Nanobody design against a Hymenobacter STAS/SEC14 domain-containing protein

Target sequence: MIPTPPLPLLQLTPRPDLGILMGRWGFQPGPAQLPAAYEELARVGLREKCCFWLQDIRRRTLNDPQTTQWLLTDFFPDMAAQLGARLCVAYLVGPDLHQQIVTGPAFAPIDSYTGQPFVVGFFGDEGEAISWLTAQQEAAHP

Starting nanobody, numbered sequentially along the chain: DVQLQESGGGLVQAGGSLRLSCAASGSISSMWVMGWWRQAPGKEREFVARILRSGSTKLADSVKGRFTISIDSAENTLALQMNRLKPEDTAVYYCFAYNGRDYWGQGTQVTVSS

Structure prediction before any mutation:
């Protein structure tokens, strides 16, 4: 039996056709794995000068409140500052995680990011996530 | 489950025009983006132009103002109008589509002679 290679924790694919940096998360990471994964995401985002990210977390099952707080207060504002532009992140989520996010306390209220150097959206459909990101691009560069 | 077939490539003198077509078999309306990439000998494949389902277009800087991308929904085809061609545009041109999966045509050669 030839084993299937394990999925990487995070596979990053710049899409110049879409103007989007796509991240595919292969499994639910432990807390110790997250800093290195986000450092790599930051490195590629800065290299590509891309402030429109699609992060596919459909294979993730848990929304960790401490990681969420760190992203919202530290990582995303710092990324936006380094990019010199507002950061737009579309998370592609499975149905259970999506329900967890829209009803849970960690992301409530998501709409209160008005005035922040970033905006985060959650989507169950990749086509909708792409449409939202491309609309954000057009609003920024009419 | 789309198959893409390019046509319209060939040899043209610098300053001339060509129109590439990409015929799609299957549901073109399910694609989130369609477009064109090209690859010159010894170089990496590079983005040329794309069109979104919304009709929004983007062209690479090197072809902006010279190339136009369009969809003919009646014929289920994607077109690339290439004007004021330069020898630097010589490449194999690939039609592509994306709906979570990448679909590529076989490529069509465009050669621009000086």
């Amino acid at each position: 039996m030839i084993p299937t290679p394990p999925l990487p924790l995070l596979q990053l694919t710049p899409r110049p056709d879409l103007g989007i940096l796509m991240g595919r998360w292969g499994f639910q990471p432990g807390p110790a794995q997250l800093p290195a994964a986000y450092e790599e995401l930051a490195r590629v985002g800065l290299r590509e000068k891309c402030c429109f990210w699609l992060q596919d977390i459909r294979r993730r099952t848990l929304n960790d409140p401490q990681t969420t707080q760190w992203l919202l207060t530290d990582f995303f504002p710092d990324m936006a500052a380094q990019l010199g532009a507002r950061l737009c992140v579309a998370y592609l989520v499975g149905p259970d995680l999506h329900q967890q996010i829209v009803t849970g306390p960690a992301f409530a209220p998501i709409d209160s990011y008005t005035g922040q150097p970033f905006v985060v959206g959650f989507f169950g459909d990749e086509g909708e996530a792409i449409s939202w990101l491309t609309a954000q691009q057009e609003a920024a560069h009419p | 489950d789309v198959q893409l077939q390019e046509s319209g490539g060939g040899l043209v003198q610098a300053g001339g025009s060509l129109r590439l077509s990409c015929a799609a078999s299957g549901s073109i309306s399910s694609m989130w983006v369609m477009g064109w990439w090209r690859q010159a000998p010894g170089k990496e494949r590079e983005f040329v132009a794309r069109i979104l389902r919304s009709g929004s277009t983007k062209l690479a800087d090197s072809v902006k103002g010279r190339f136009t991308i369009s969809i003919d929904s009646a014929e289920n085809t994607l077109a690339l109008q290439m004007n004021r061609l330069k020898p630097e545009d010589t490449a194999v041109y690939y039609c592509f589509a994306y709906n979570g999966r990448d679909y590529w045509g076989q490529g069509t050669q465009v050669t621009v002679s000086s």

All structures and effects described here are computed, with no laboratory measurement behind them.

Candidate 1. The CDR1 mutation p.Val33Arg is predicted to impair binding severely. Val33 rests against the target's Leu18, while the arginine variant has no reliable bound structure. A long, charged side chain probably fits poorly at this small hydrophobic contact. The starting nanobody remains the working design.

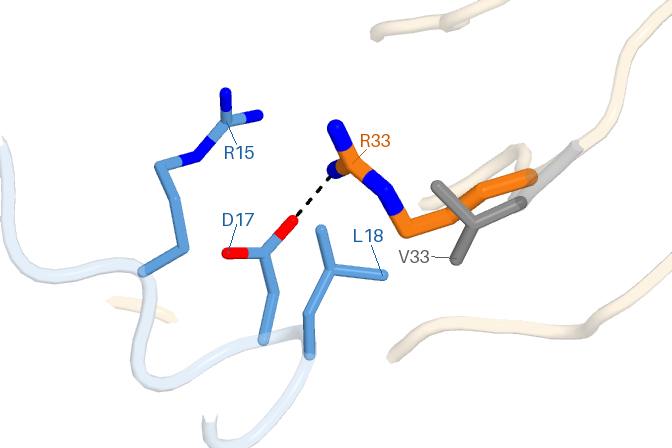
p.Val33Arg near target Arg15, Asp17 and Leu18, with the old side chain in gray, the new one in orange and target residues in blue. The close-ups each come from a single predicted structure, whose polar contacts are dashed; the description keeps to bonds found in a majority of the models.

Candidate 2. With p.Arg50Leu in CDR2, predicted binding is greatly impaired. Arg50 lies against the target's Asp17 and hydrogen-bonds to its backbone. Leucine has no side-chain donor for that bond, which may be why the model cannot place this variant with confidence.

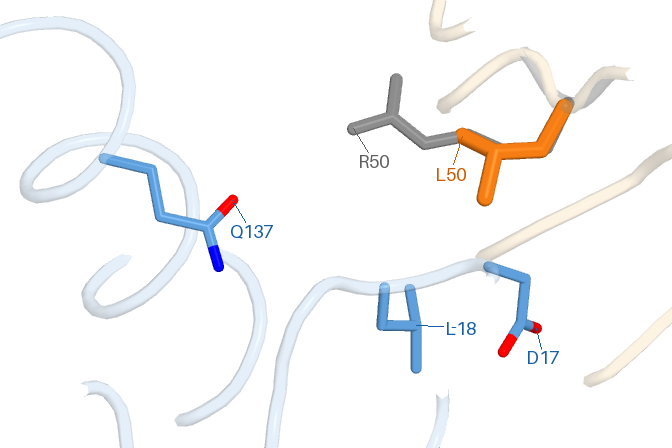
p.Arg50Leu, overlaid on the earlier design's pose, with target Asp17, Leu18 and Gln137.

Candidate 3. The CDR2 pair p.Arg53Lys/p.Lys58Ala is predicted to improve binding. Neither arginine nor lysine at 53 keeps a stable contact with the target, and Ala58 gives up the hydrogen bond from Lys58 to the backbone of target Pro16. That bond appears dispensable, but the contacts do not explain the gain, and neither mutation can be credited alone. Both enter the working design.

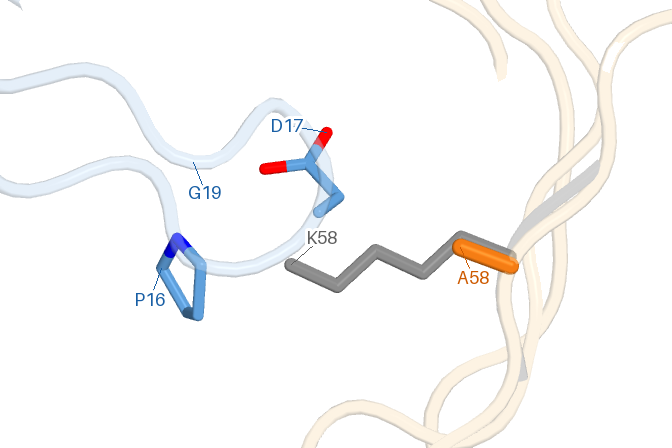
p.Lys58Ala beside target Pro16, Asp17 and Gly19.

Candidate 4. Combining p.Trp32Leu/p.Arg50His is predicted to impair binding sharply. Trp32 in CDR1 covers Glu126, Gly127 and Ile130 on a target helix, and Arg50 holds the backbone of target Asp17. The variant yields no dependable complex. Leucine offers less surface and histidine less reach, so either or both could be responsible.

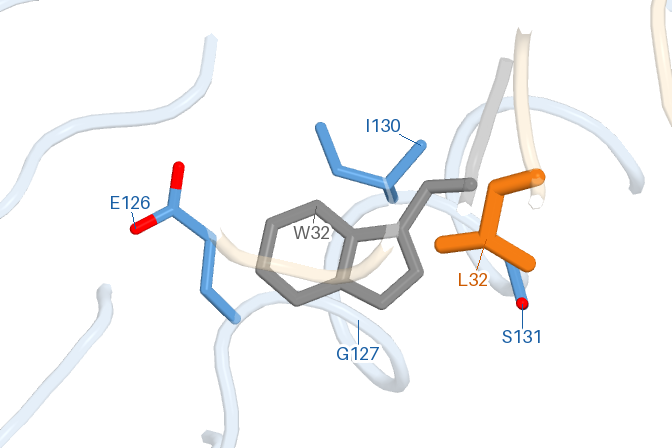
p.Trp32Leu with target Glu126, Gly127, Ile130 and Ser131.

Candidate 5. For p.Tyr98His in CDR3, the model predicts heavily impaired binding. Tyr98 sits against the target's Arg15, Leu18 and Met22 and hydrogen-bonds to its Arg24 and Glu126. With histidine, the binding position becomes uncertain. The shorter ring probably cannot both fill this site and reach its polar partners.

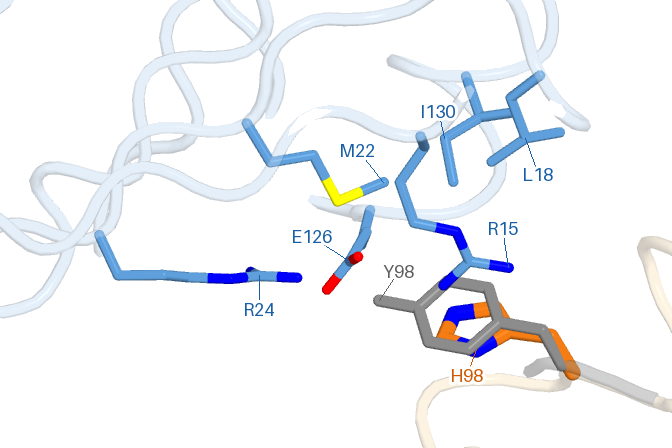
p.Tyr98His, superimposed on the earlier design's pose, among target Arg15, Leu18, Met22, Arg24, Glu126 and Ile130.

Candidate 6. The CDR2 mutation p.Ser56Leu is predicted to impair binding. Ser56 hydrogen-bonds to the target's Glu138, whereas leucine only leans against it. A nonpolar group is probably a poorer neighbor for a carboxylate than a hydroxyl is. The working design keeps serine.

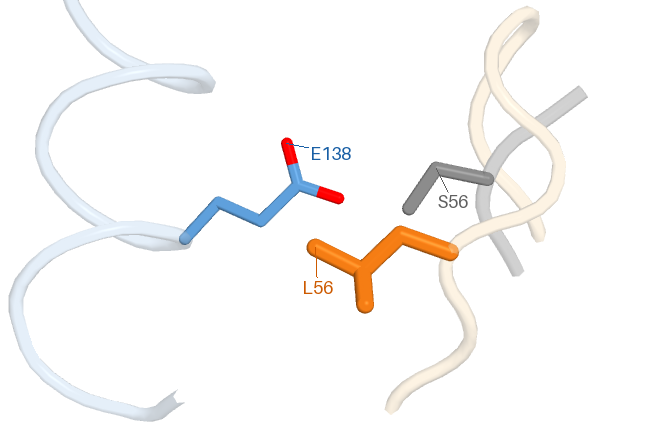
p.Ser56Leu next to target Glu138.

Candidate 7. Also in CDR2, p.Leu52Thr impairs predicted binding. Both side chains touch the target's Thr134. Elsewhere in the nanobody, Arg50 gains a hydrogen bond to target Gln137 and Ser56 gains a packing contact with target Glu138. These additions apparently do not compensate for a smaller, more polar residue against the helix.

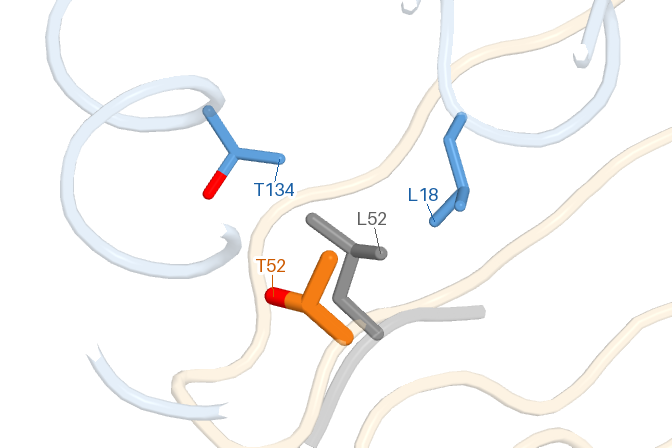
p.Leu52Thr with target Leu18 and Thr134.

Candidate 8. At the same position, p.Leu52Phe is predicted to impair binding strongly. The ring retains the contact with target Thr134 and also reaches target Leu18. The nanobody's Arg50 again bonds to target Gln137, but its Asp102 now lies near the target's similarly charged Asp17. The extra bulk may shift the interface unfavorably. With both a smaller and a larger residue faring worse, leucine seems well sized.

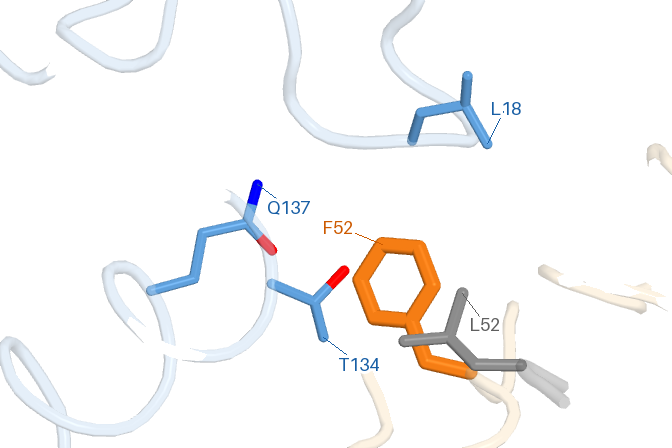
p.Leu52Phe with target Leu18, Thr134 and Gln137.

Candidate 9. The pair p.Val33Gly/p.Phe96Ser is expected to impair binding. Gly33 only grazes the target's Leu18, and Ser96 in CDR3 loses the contact that phenylalanine makes with target Asp17. The nanobody's Leu52 picks up Leu18, but its Arg50 loses the backbone bond to Asp17, and its Asp102 comes close to that acidic residue. Shrinking two side chains may leave this target loop poorly supported, though their effects cannot be separated.

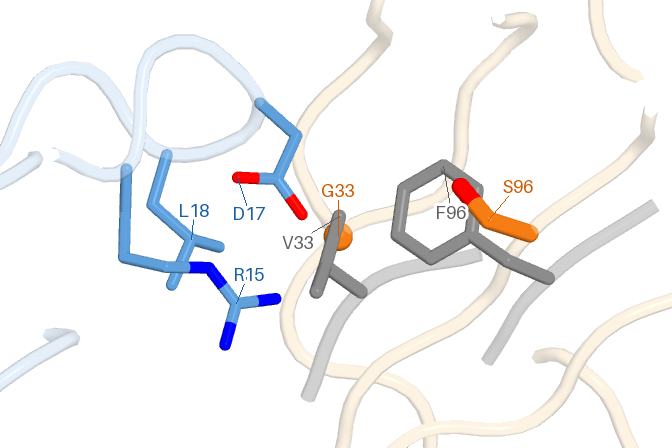
p.Val33Gly/p.Phe96Ser around target Arg15, Asp17 and Leu18.

Candidate 10. Binding is predicted to be impaired by p.Trp32Tyr/p.Thr57Lys. Tyr32 touches the same target residues as tryptophan (Glu126, Gly127 and Ile130), and CDR2 position 57 has no lasting target contact before or after. The contacts leave the loss unexplained. The smaller ring may cover the helix less well, but an indirect effect of Lys57 is also possible.

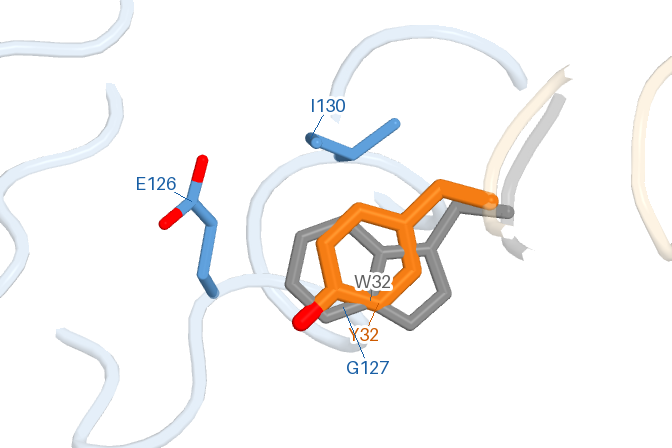
p.Trp32Tyr against target Glu126, Gly127 and Ile130.

Candidate 11. In CDR3, p.Gly100Val is predicted to impair binding drastically. Gly100 just brushes the target's Glu126, yet the valine variant cannot be confidently positioned. There may be no room for a branched side chain, or the loop may need a backbone conformation that glycine adopts more easily.

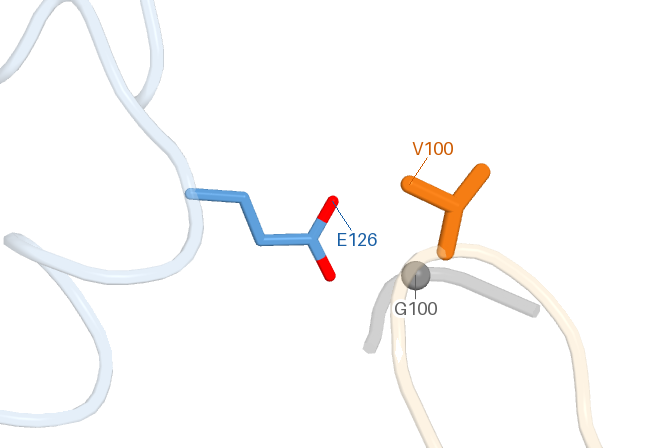
p.Gly100Val near target Glu126.

Candidate 12. The double mutation p.Phe96Trp/p.Tyr98Ile greatly impairs predicted binding. In the working design, Phe96 touches target Asp17 and Tyr98 bonds to target Arg24 and Glu126; the variant has no trustworthy bound arrangement. Isoleucine cannot make those bonds, and tryptophan may add crowding. The histidine result makes position 98 a plausible cause, without clearing Trp96.

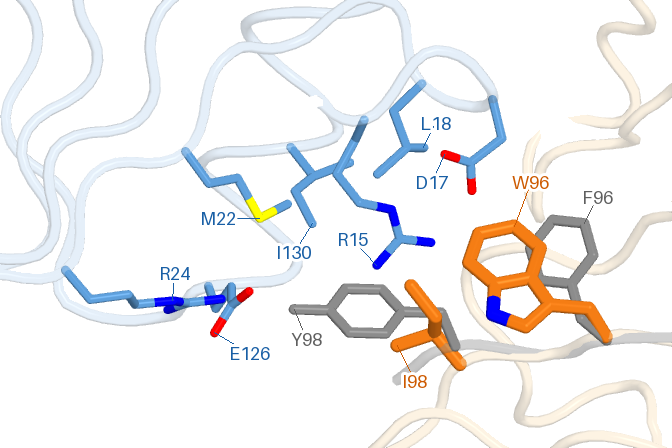
p.Phe96Trp/p.Tyr98Ile, overlaid on the earlier design's pose, with target Arg15, Asp17, Leu18, Met22, Arg24, Glu126 and Ile130.

Candidate 13. Together, p.Arg50Lys/p.Ser56Tyr are predicted to impair binding severely. They replace the residues that hydrogen-bond to the target's Asp17 backbone and Glu138, and no convincing complex emerges. Lysine keeps the positive charge but lacks arginine's flat group of donors, while tyrosine is much bulkier than serine. Both positions are sensitive to single mutations, so either could account for the loss.

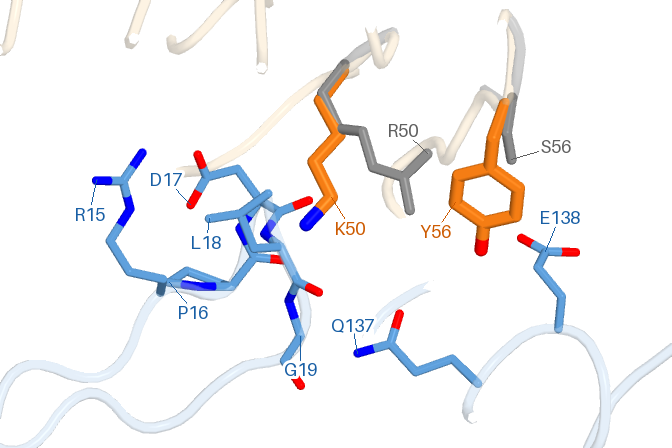
p.Arg50Lys/p.Ser56Tyr, superimposed on the earlier design's pose, with target Arg15, Pro16, Asp17, Leu18, Gly19, Gln137 and Glu138.

Candidate 14. The CDR3 mutation p.Phe96Glu is predicted to improve binding. Where phenylalanine simply lies against target Asp17, glutamate forms a salt bridge with target Arg15, which also pairs with the nanobody's Asp102. Glu96 is close to the negative charge of Asp17, but the new attraction appears to outweigh that repulsion. It joins Lys53 and Ala58 in the working design.

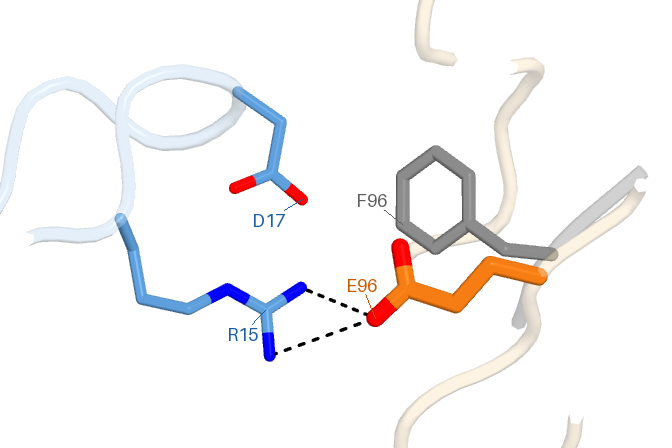
p.Phe96Glu with target Arg15 and Asp17.

Candidate 15. For p.Trp32Leu/p.Tyr98Asn, the prediction is greatly impaired binding. In the updated working design, Tyr98 touches target Arg15, Met22 and Ile130 and still bonds to Arg24 and Glu126, while Trp32 covers the target helix. Removing both aromatic rings leaves no reliable placement. Lost surface and lost hydrogen bonds probably contribute, in unknown shares.

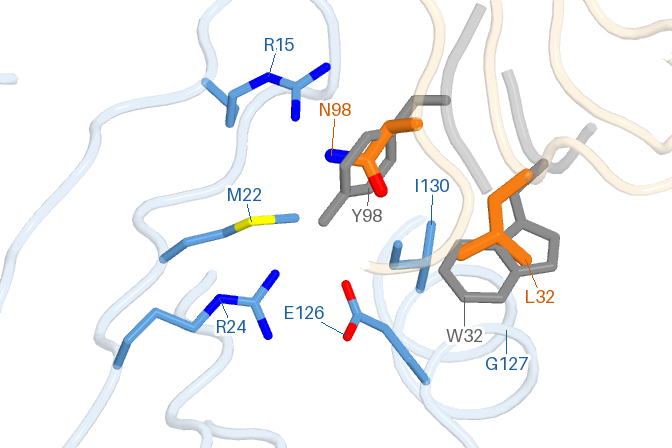
p.Trp32Leu/p.Tyr98Asn with target Arg15, Met22, Arg24, Glu126, Gly127 and Ile130.

Candidate 16. On its own, p.Tyr98Phe is predicted to impair binding strongly. The ring stays against the target's Arg15 and Met22, but the hydrogen bonds to its Arg24 and Glu126 disappear, as does the contact with its Ile130. Only a hydroxyl is removed, which suggests that this group is central to the interface.

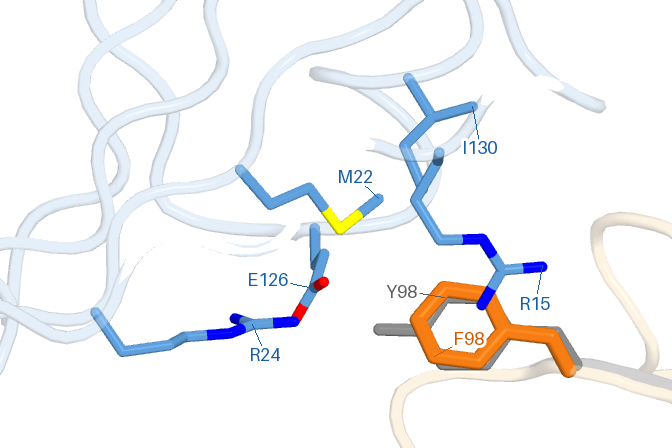
p.Tyr98Phe among target Arg15, Met22, Arg24, Glu126 and Ile130.

The best design is candidate 14, carrying p.Arg53Lys/p.Lys58Ala/p.Phe96Glu. Its interface is confidently modelled, and its predicted binding is much improved over the start.

Final sequence: DVQLQESGGGLVQAGGSLRLSCAASGSISSMWVMGWWRQAPGKEREFVARILKSGSTALADSVKGRFTISIDSAENTLALQMNRLKPEDTAVYYCEAYNGRDYWGQGTQVTVSS

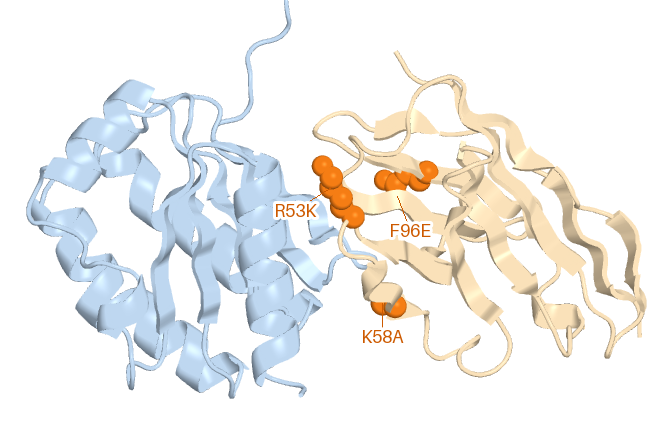
The final complex, with the target in pale blue, the nanobody in pale orange and side chains that differ from the start as orange spheres.

Against this target, the predictions favor tyrosine at nanobody position 98, with its hydroxyl bonding to target Arg24 and Glu126, and acidic residues at 96 and 102 to pair with target Arg15. The target's Pro16–Leu18 loop is held by nanobody Arg50, which donates a backbone hydrogen bond, by the compact hydrophobic Val33, and by framework Trp37 and Phe47, which remain unmutated. Along the target helix, the favored residues are a medium-sized leucine at 52 and a broad tryptophan at 32, although the latter is only ever changed alongside another position. Serine is preferred to leucine at 56, even though its bond to target Glu138 does not persist in the final model. Lysine at 58 appears unnecessary.

The predictions argue against replacing Tyr98 or Arg50, putting arginine at 33, making 52 smaller and polar or large and aromatic, and adding bulk at Gly100.